Designing a nanobody against a Rhizobium CopC domain

A binder at this site must cover exposed hydrophobic side chains and loop backbone while accommodating the acidic and basic groups scattered among them. The target is a CopC domain-containing protein from Rhizobium, and the binder is a nanobody. All structures and binding effects here are computed predictions, and none has been measured.

Target sequence: MKSAAPADKSTVTGSPSELDLTFTESLNLKFSGVKLTGPDKTAVKLGDPGLTRNDKVLIVPVSSPLGSGTYTVEWHVLSTDGHKTNGSYTFTVKP

Starting nanobody: EVQLVESGGGVVQPGGSLRLSCVASRILVIDNVMAWYRQTPGNQRDWLATIWLEGRISYADSVKGRFTVSRDNAKNTVYLQMNSLRPEDTALYYCRDKEYQYWGQGTLVTVSS

Structure prediction before any mutation:
């Protein structure tokens, strides 16, 4: 993963409307995904993911506003050249 | 440079309907991921819906079942059909191109009796 918005270990004011995960290689959406865990350790429902035109940016809409706290993003992706990678990062929402 | 122009906003009573338009220039809506947002004063922009390149549409939970997105590729336009409008839908409505991250100027929707 090249970068994310919100970024790893960042603090944002108010709920983000989406999670944008940027990769160096094109992704296969069918086998790529994101899980969001809230500060209470429960899973947060996300909207259906999609890719930008170059298939290098995984966009996951936030379907309902996030409350304050620290969130954990766990991601897994399959690149179109057949490589699987995964990771995790966090961001914090302040009111 | 890319330009997005929203229109169709206005004043409507609760339970009413409006259709918003977003006309694009210098990009083709069929070739771009397009999205609708809204904003109330003092708040961040809330995501409403996205139309993906393959034509699949994703909706926020707050508008699912009431709002419908479509596009007309010949007119290079994306639409937001808003039904069963409520006072809390009062906002400035924006379209956005997600590939180049352009915003339109917004069109105001007011839902009041």

Numbering runs sequentially along each chain, without an antibody scheme. Every mutation is in the nanobody, and each round modifies the running best and is compared with it.

The binder's CDR2 residue Trp52 rests on the target's Pro49, Gly50, Ile59 and Pro61. What does W52F do? The variant is predicted to bind worse, and the starting design stays. No reliable pose emerges, perhaps because the smaller ring cannot span this broad, nonpolar patch.

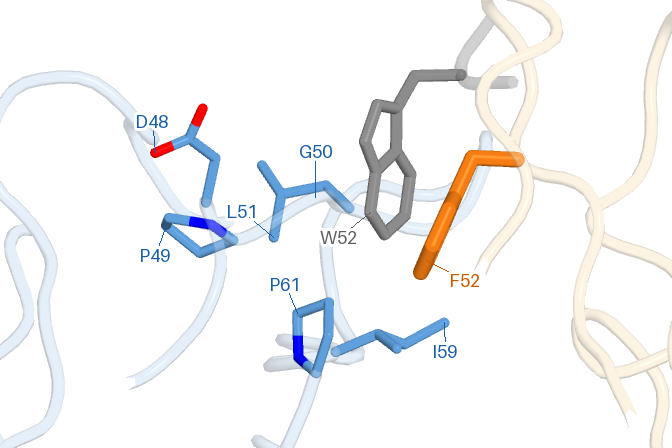
W52F near the target's Pro49, Gly50, Ile59 and Pro61, with the old side chain gray, the new one orange and target residues blue. In every panel, a dashed line is a polar contact in that particular model; the text goes by what most predictions agree on, which may be fewer bonds.

In CDR3, Lys98 forms a salt bridge with the target's Glu18 and lies against its Ile59. How does K98L fare? The modelled interface improves, making this the running best. The backbone of Leu98 hydrogen-bonds to the target's Arg53, and the binder's Arg96 now pairs with Glu18. A nonpolar side chain probably suits the neighborhood of Ile59, while arginine takes over the charge pairing.

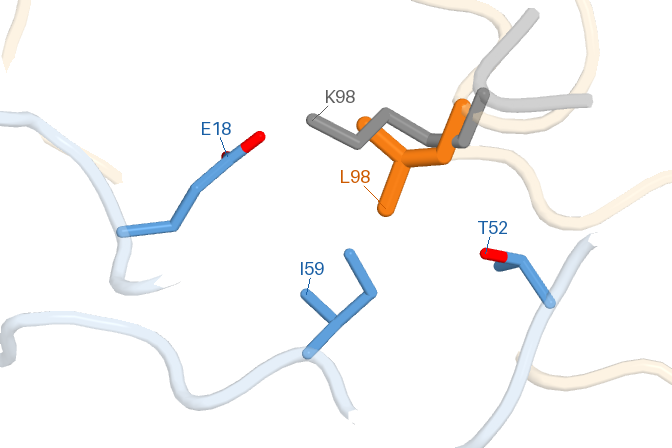
K98L with the target's Glu18, Thr52 and Ile59.

CDR2's Arg56 hydrogen-bonds to the backbone of the target's Pro49, while CDR3's Glu99 touches the target's Thr52 and bonds to its Arg53 backbone. What follows from R56K with E99M? The pair is far inferior by the score and is dropped. The binder has no dependable placement, and either mutation could be responsible.

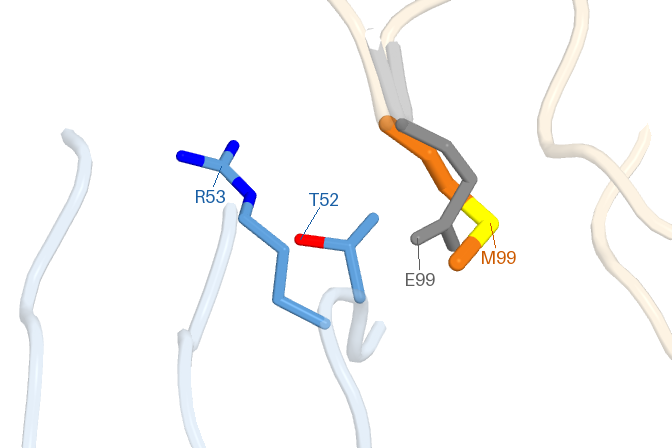
E99M laid onto the earlier design's pose, beside the target's Thr52 and Arg53.

What about E99W alone, replacing that same glutamate at the target's Thr52 and Arg53? Predicted binding is much worse, with no convincing pose. A bulky ring may crowd this loop, and it removes a negative charge from beside the target's arginine.

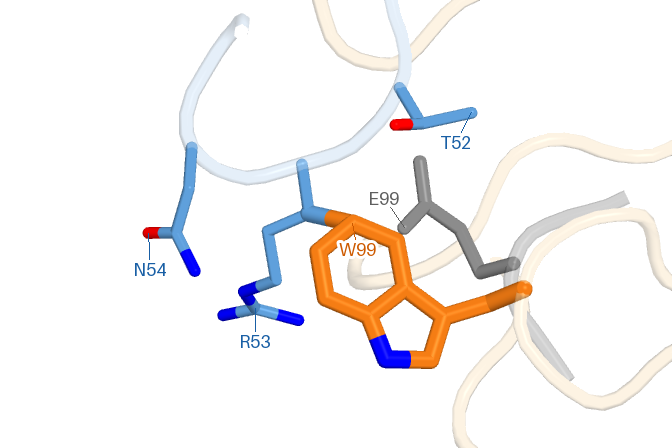
E99W with the target's Thr52, Arg53 and Asn54.

Ser58 in CDR2 only grazes the target's Asp48. What is the effect of S58T? The modelled interface deteriorates, so serine stays. Threonine presses against Asp48, but the binder's Trp47 leaves the target's Gly47, and Leu98 loses its bond to the target's Arg53. The added methyl group may nudge the binder out of position.

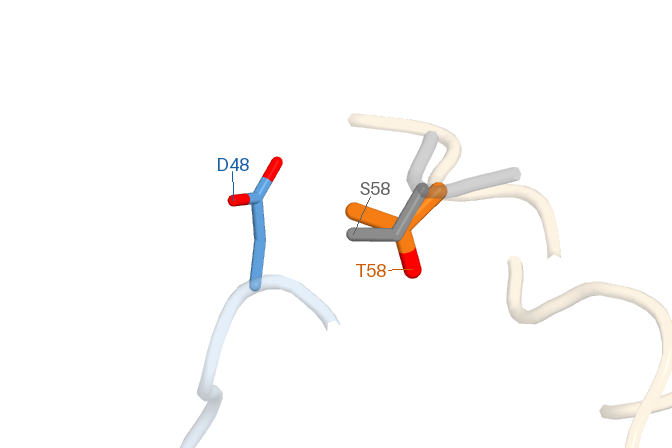
S58T beside the target's Asp48.

The binder's Arg56 bonds to the target's Pro49 backbone, and Leu98 uses its own backbone to bond to the target's Arg53. How do R56L and L98F fare together? They are predicted to bind far worse and are discarded. No trustworthy pose results, and this round alone cannot apportion the blame.

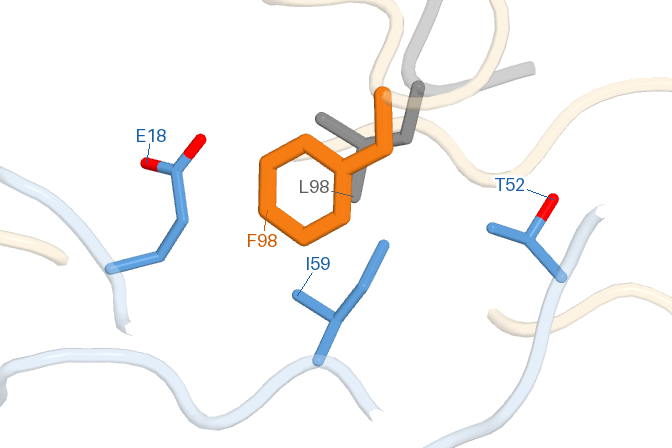
L98F with the target's Glu18, Thr52 and Ile59.

What happens when E99F puts phenylalanine in place of the glutamate touching the target's Thr52 and Arg53? The design is far inferior by the score, and glutamate remains. As with tryptophan, the pose is uncertain, suggesting that a large, uncharged ring is a poor partner for this loop.

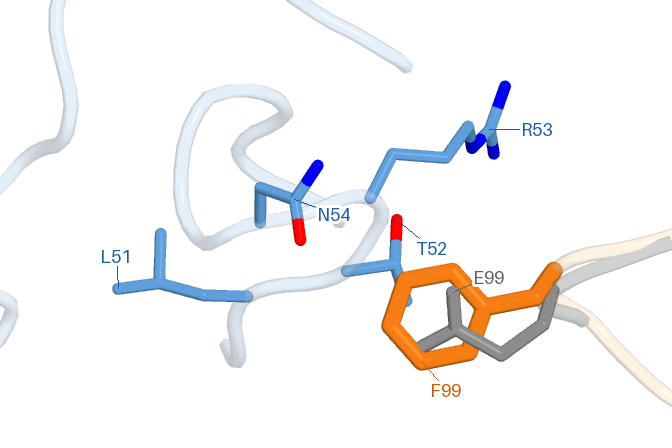
E99F laid onto the earlier design's pose, near the target's Leu51, Thr52, Arg53 and Asn54.

Ser58 skims the target's Asp48, and Glu99 meets its Thr52 and Arg53. Where do S58M and E99H lead? The modelled interface deteriorates sharply, and neither is kept. There is no reliable pose to inspect. Both resemble earlier unfavorable changes, adding bulk at 58 and removing the acid at 99, but their effects cannot be separated.

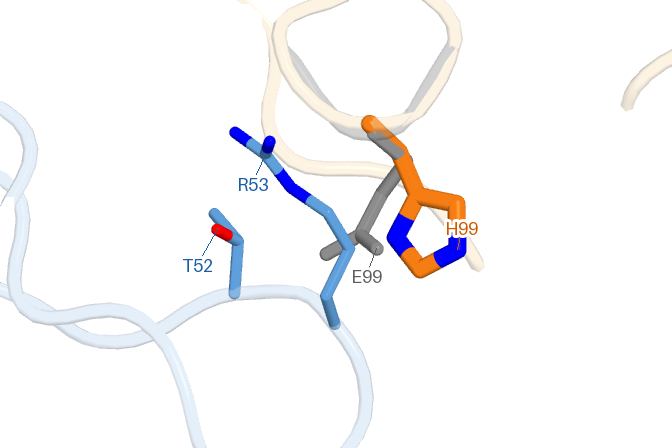
E99H laid onto the earlier design's pose, beside the target's Thr52 and Arg53.

In CDR1, Val33 sits against the target's Thr52. What does V33L change? The score is about level, so valine stays. Leucine still touches Thr52. The binder's Asp31 and Leu53 gain contacts with the target's Arg53 while Leu98 and Glu99 lose their bonds to it, and these shifts may cancel.

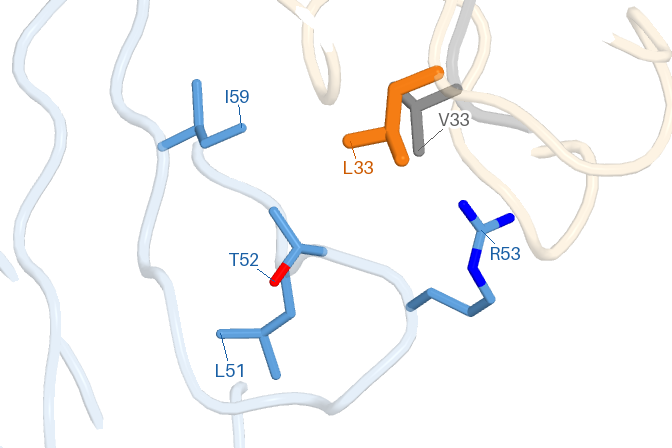
V33L with the target's Leu51, Thr52, Arg53 and Ile59.

How does L98F behave alone, replacing the leucine whose backbone bonds to the target's Arg53? Predicted binding is essentially unchanged, and leucine is retained. The ring lies on the target's Glu18, Ile59 and Pro61, but the binder's Tyr37 loses its hydrogen bond to Glu18, possibly offsetting the gain. This makes R56L the likelier cause of the earlier pair's decline.

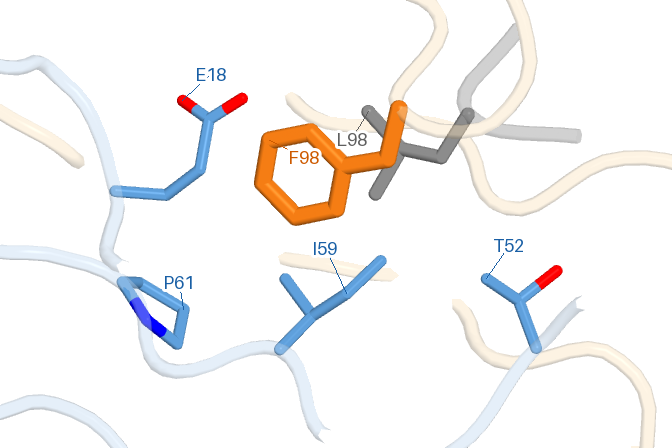
L98F with the target's Glu18, Thr52, Ile59 and Pro61.

Neither Ile30 in CDR1 nor Tyr100 in CDR3 touches the target consistently. What comes of I30R with Y100T? The pair is superior by the score and joins K98L in the running best. Neither new residue makes a lasting contact, but the binder's Asp31 and Asn32 gain hydrogen bonds to the target's Arg53, while some contacts elsewhere lapse. The benefit may be indirect, through loop shape, and cannot be assigned to either mutation.

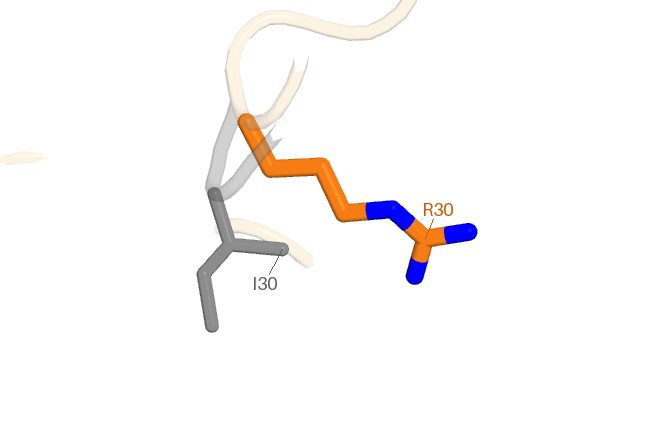
I30R, with no target residue near enough to be drawn.

CDR3's Arg96 holds the salt bridge to the target's Glu18. What does R96N bring? Predicted binding is far worse, and arginine stays. The model finds no settled pose, plausibly because asparagine is both neutral and too short to reach the acid.

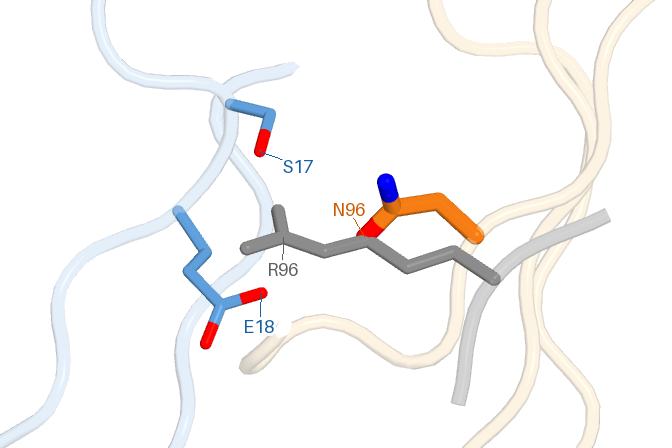
R96N near the target's Ser17 and Glu18.

And R96L, which puts a hydrocarbon in place of that partner for the target's Glu18? It too is far inferior by the score, with no credible pose. Since polar and nonpolar replacements both fall short, arginine's charge and reach probably matter.

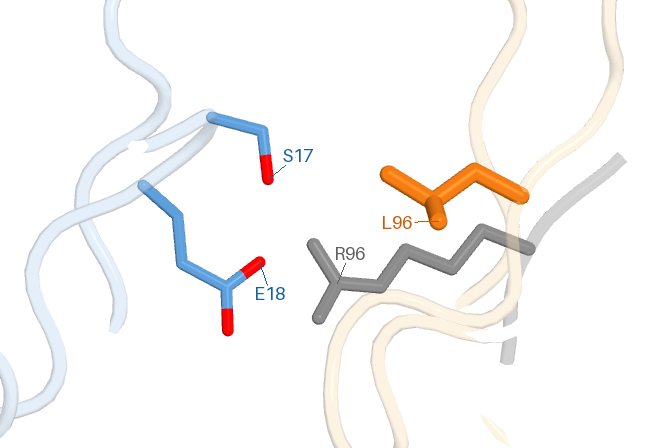
R96L near the target's Ser17 and Glu18.

The binder's Glu99 now leans on the target's Thr52 and Arg53 and bonds to the latter's backbone. What is the result of E99D? The modelled interface improves greatly, and this becomes the running best. Aspartate keeps both interactions with Arg53. The binder's Ser58 gains a bond to the target's Asp48 backbone, and Val33 and Trp47 regain the target's Thr52 and Ser63, respectively. A shorter acid may let the binder seat more closely while preserving the charge.

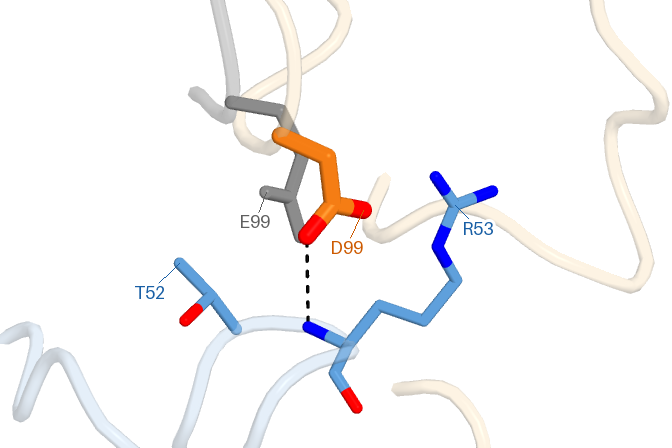
E99D beside the target's Thr52 and Arg53.

With Ser58 bonded to the target's Asp48 backbone, how does S58N fare? It is predicted to bind much worse and is set aside. Asparagine only brushes the target's Asp48 and Pro61. The binder's Trp52 loses the target's Pro49, and its Asp61 loses a salt bridge to the target's Lys45. As with threonine, extra bulk seems to displace the neighbors.

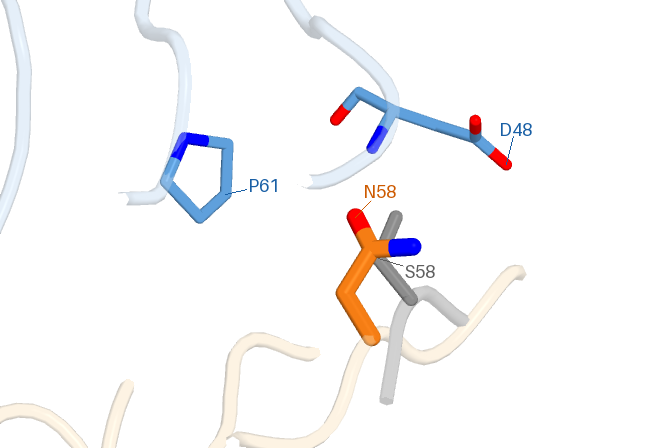
S58N with the target's Asp48 and Pro61.

Arg56 still hydrogen-bonds to the target's Pro49 backbone. What does R56N do on its own? The modelled interface deteriorates severely, so arginine remains. No firm pose is found. Asparagine can donate hydrogen bonds but probably lacks the reach, and the earlier pairs containing lysine or leucine here also fit a preference for arginine.

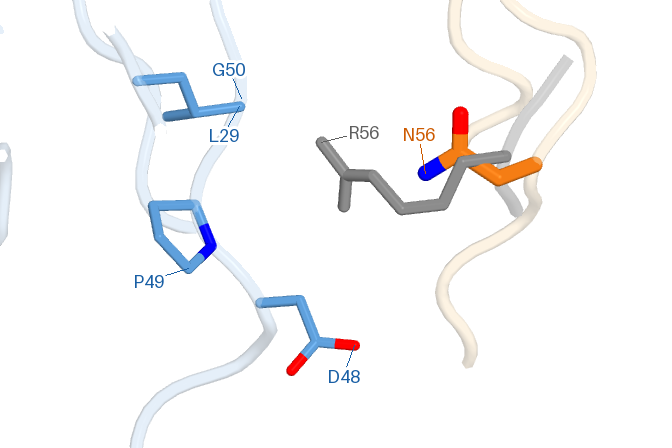
R56N near the target's Leu29, Asp48, Pro49 and Gly50.

What if S58G removes the side chain of the serine bonded to the target's Asp48 backbone? The score hardly moves, and serine is kept. Glycine makes no persistent contact, so the hydrogen bond appears dispensable. Small size seems to matter more here.

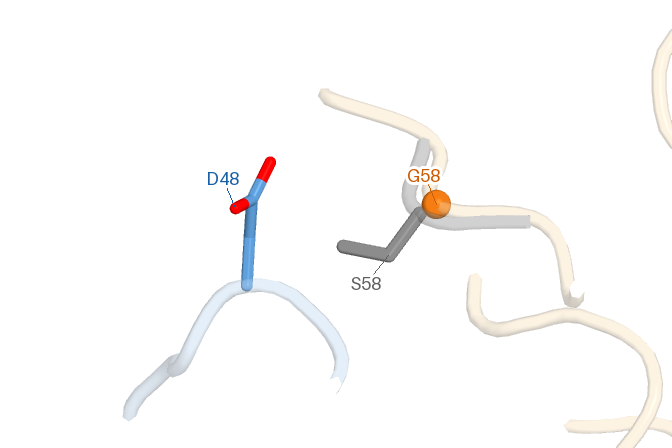
S58G beside the target's Asp48.

CDR2's Leu53 rests against the target's Arg53. How does L53V compare? The variant is inferior by the score and is not adopted. Valine loses that contact, and the binder's Asp31 loses its bond to Arg53 too. Leucine's length probably helps hold the arginine in place.

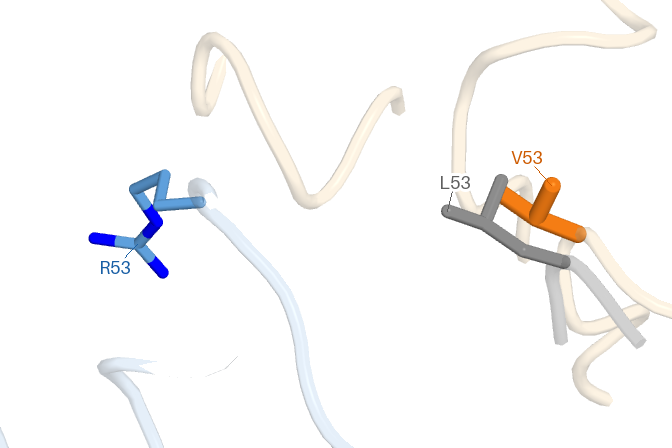
L53V beside the target's Arg53.

Asp31 in CDR1 hydrogen-bonds through its backbone to the target's Arg53. What is the effect of D31E? Predicted binding stays about the same, and aspartate remains. Glutamate makes only glancing contact with Arg53, so the bond seems to add little by itself.

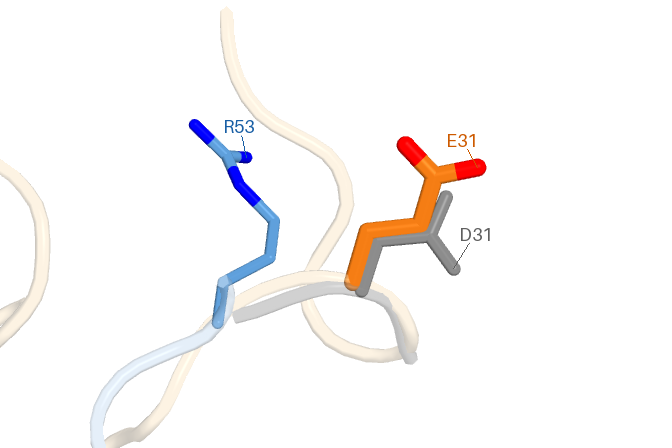
D31E beside the target's Arg53.

The overall best design carries I30R, K98L, E99D and Y100T. It is far superior to the start by the score, and its interface is modelled with confidence.

Final nanobody: EVQLVESGGGVVQPGGSLRLSCVASRILVRDNVMAWYRQTPGNQRDWLATIWLEGRISYADSVKGRFTVSRDNAKNTVYLQMNSLRPEDTALYYCRDLDTQYWGQGTLVTVSS

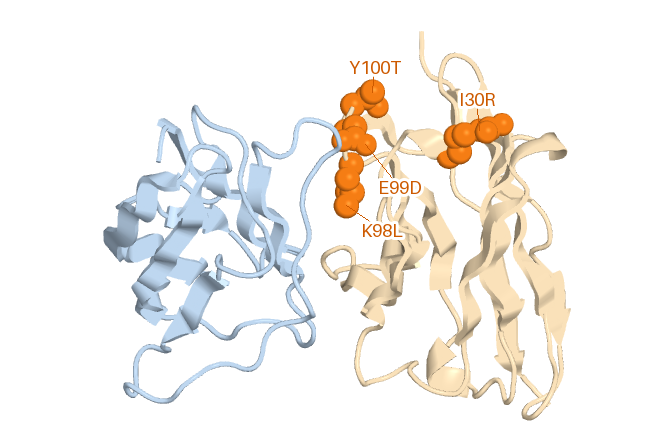
The final complex, with the target pale blue, the binder pale orange and side chains that differ from the start as orange spheres.

The predictions favor a nonpolar center flanked by well-placed polar groups. The binder's Trp52 covers the target's Pro49, Gly50 and Ile59, and leucine or phenylalanine at binder position 98 adds packing on Ile59. Around them, the models prefer Arg96 opposite the target's Glu18, Arg56 reaching its Pro49 backbone, and Leu53 and a short acid, Asp99, against its Arg53. Binder position 58 is best kept as small as serine or glycine. The framework residues Tyr37, Gln44, Trp47 and Asp61 also meet the target, though none was varied.

The changes to avoid, on these predictions, are shrinking the binder's Trp52 or Leu53, replacing Arg56 or Arg96, enlarging residue 58, and putting an aromatic ring at 99.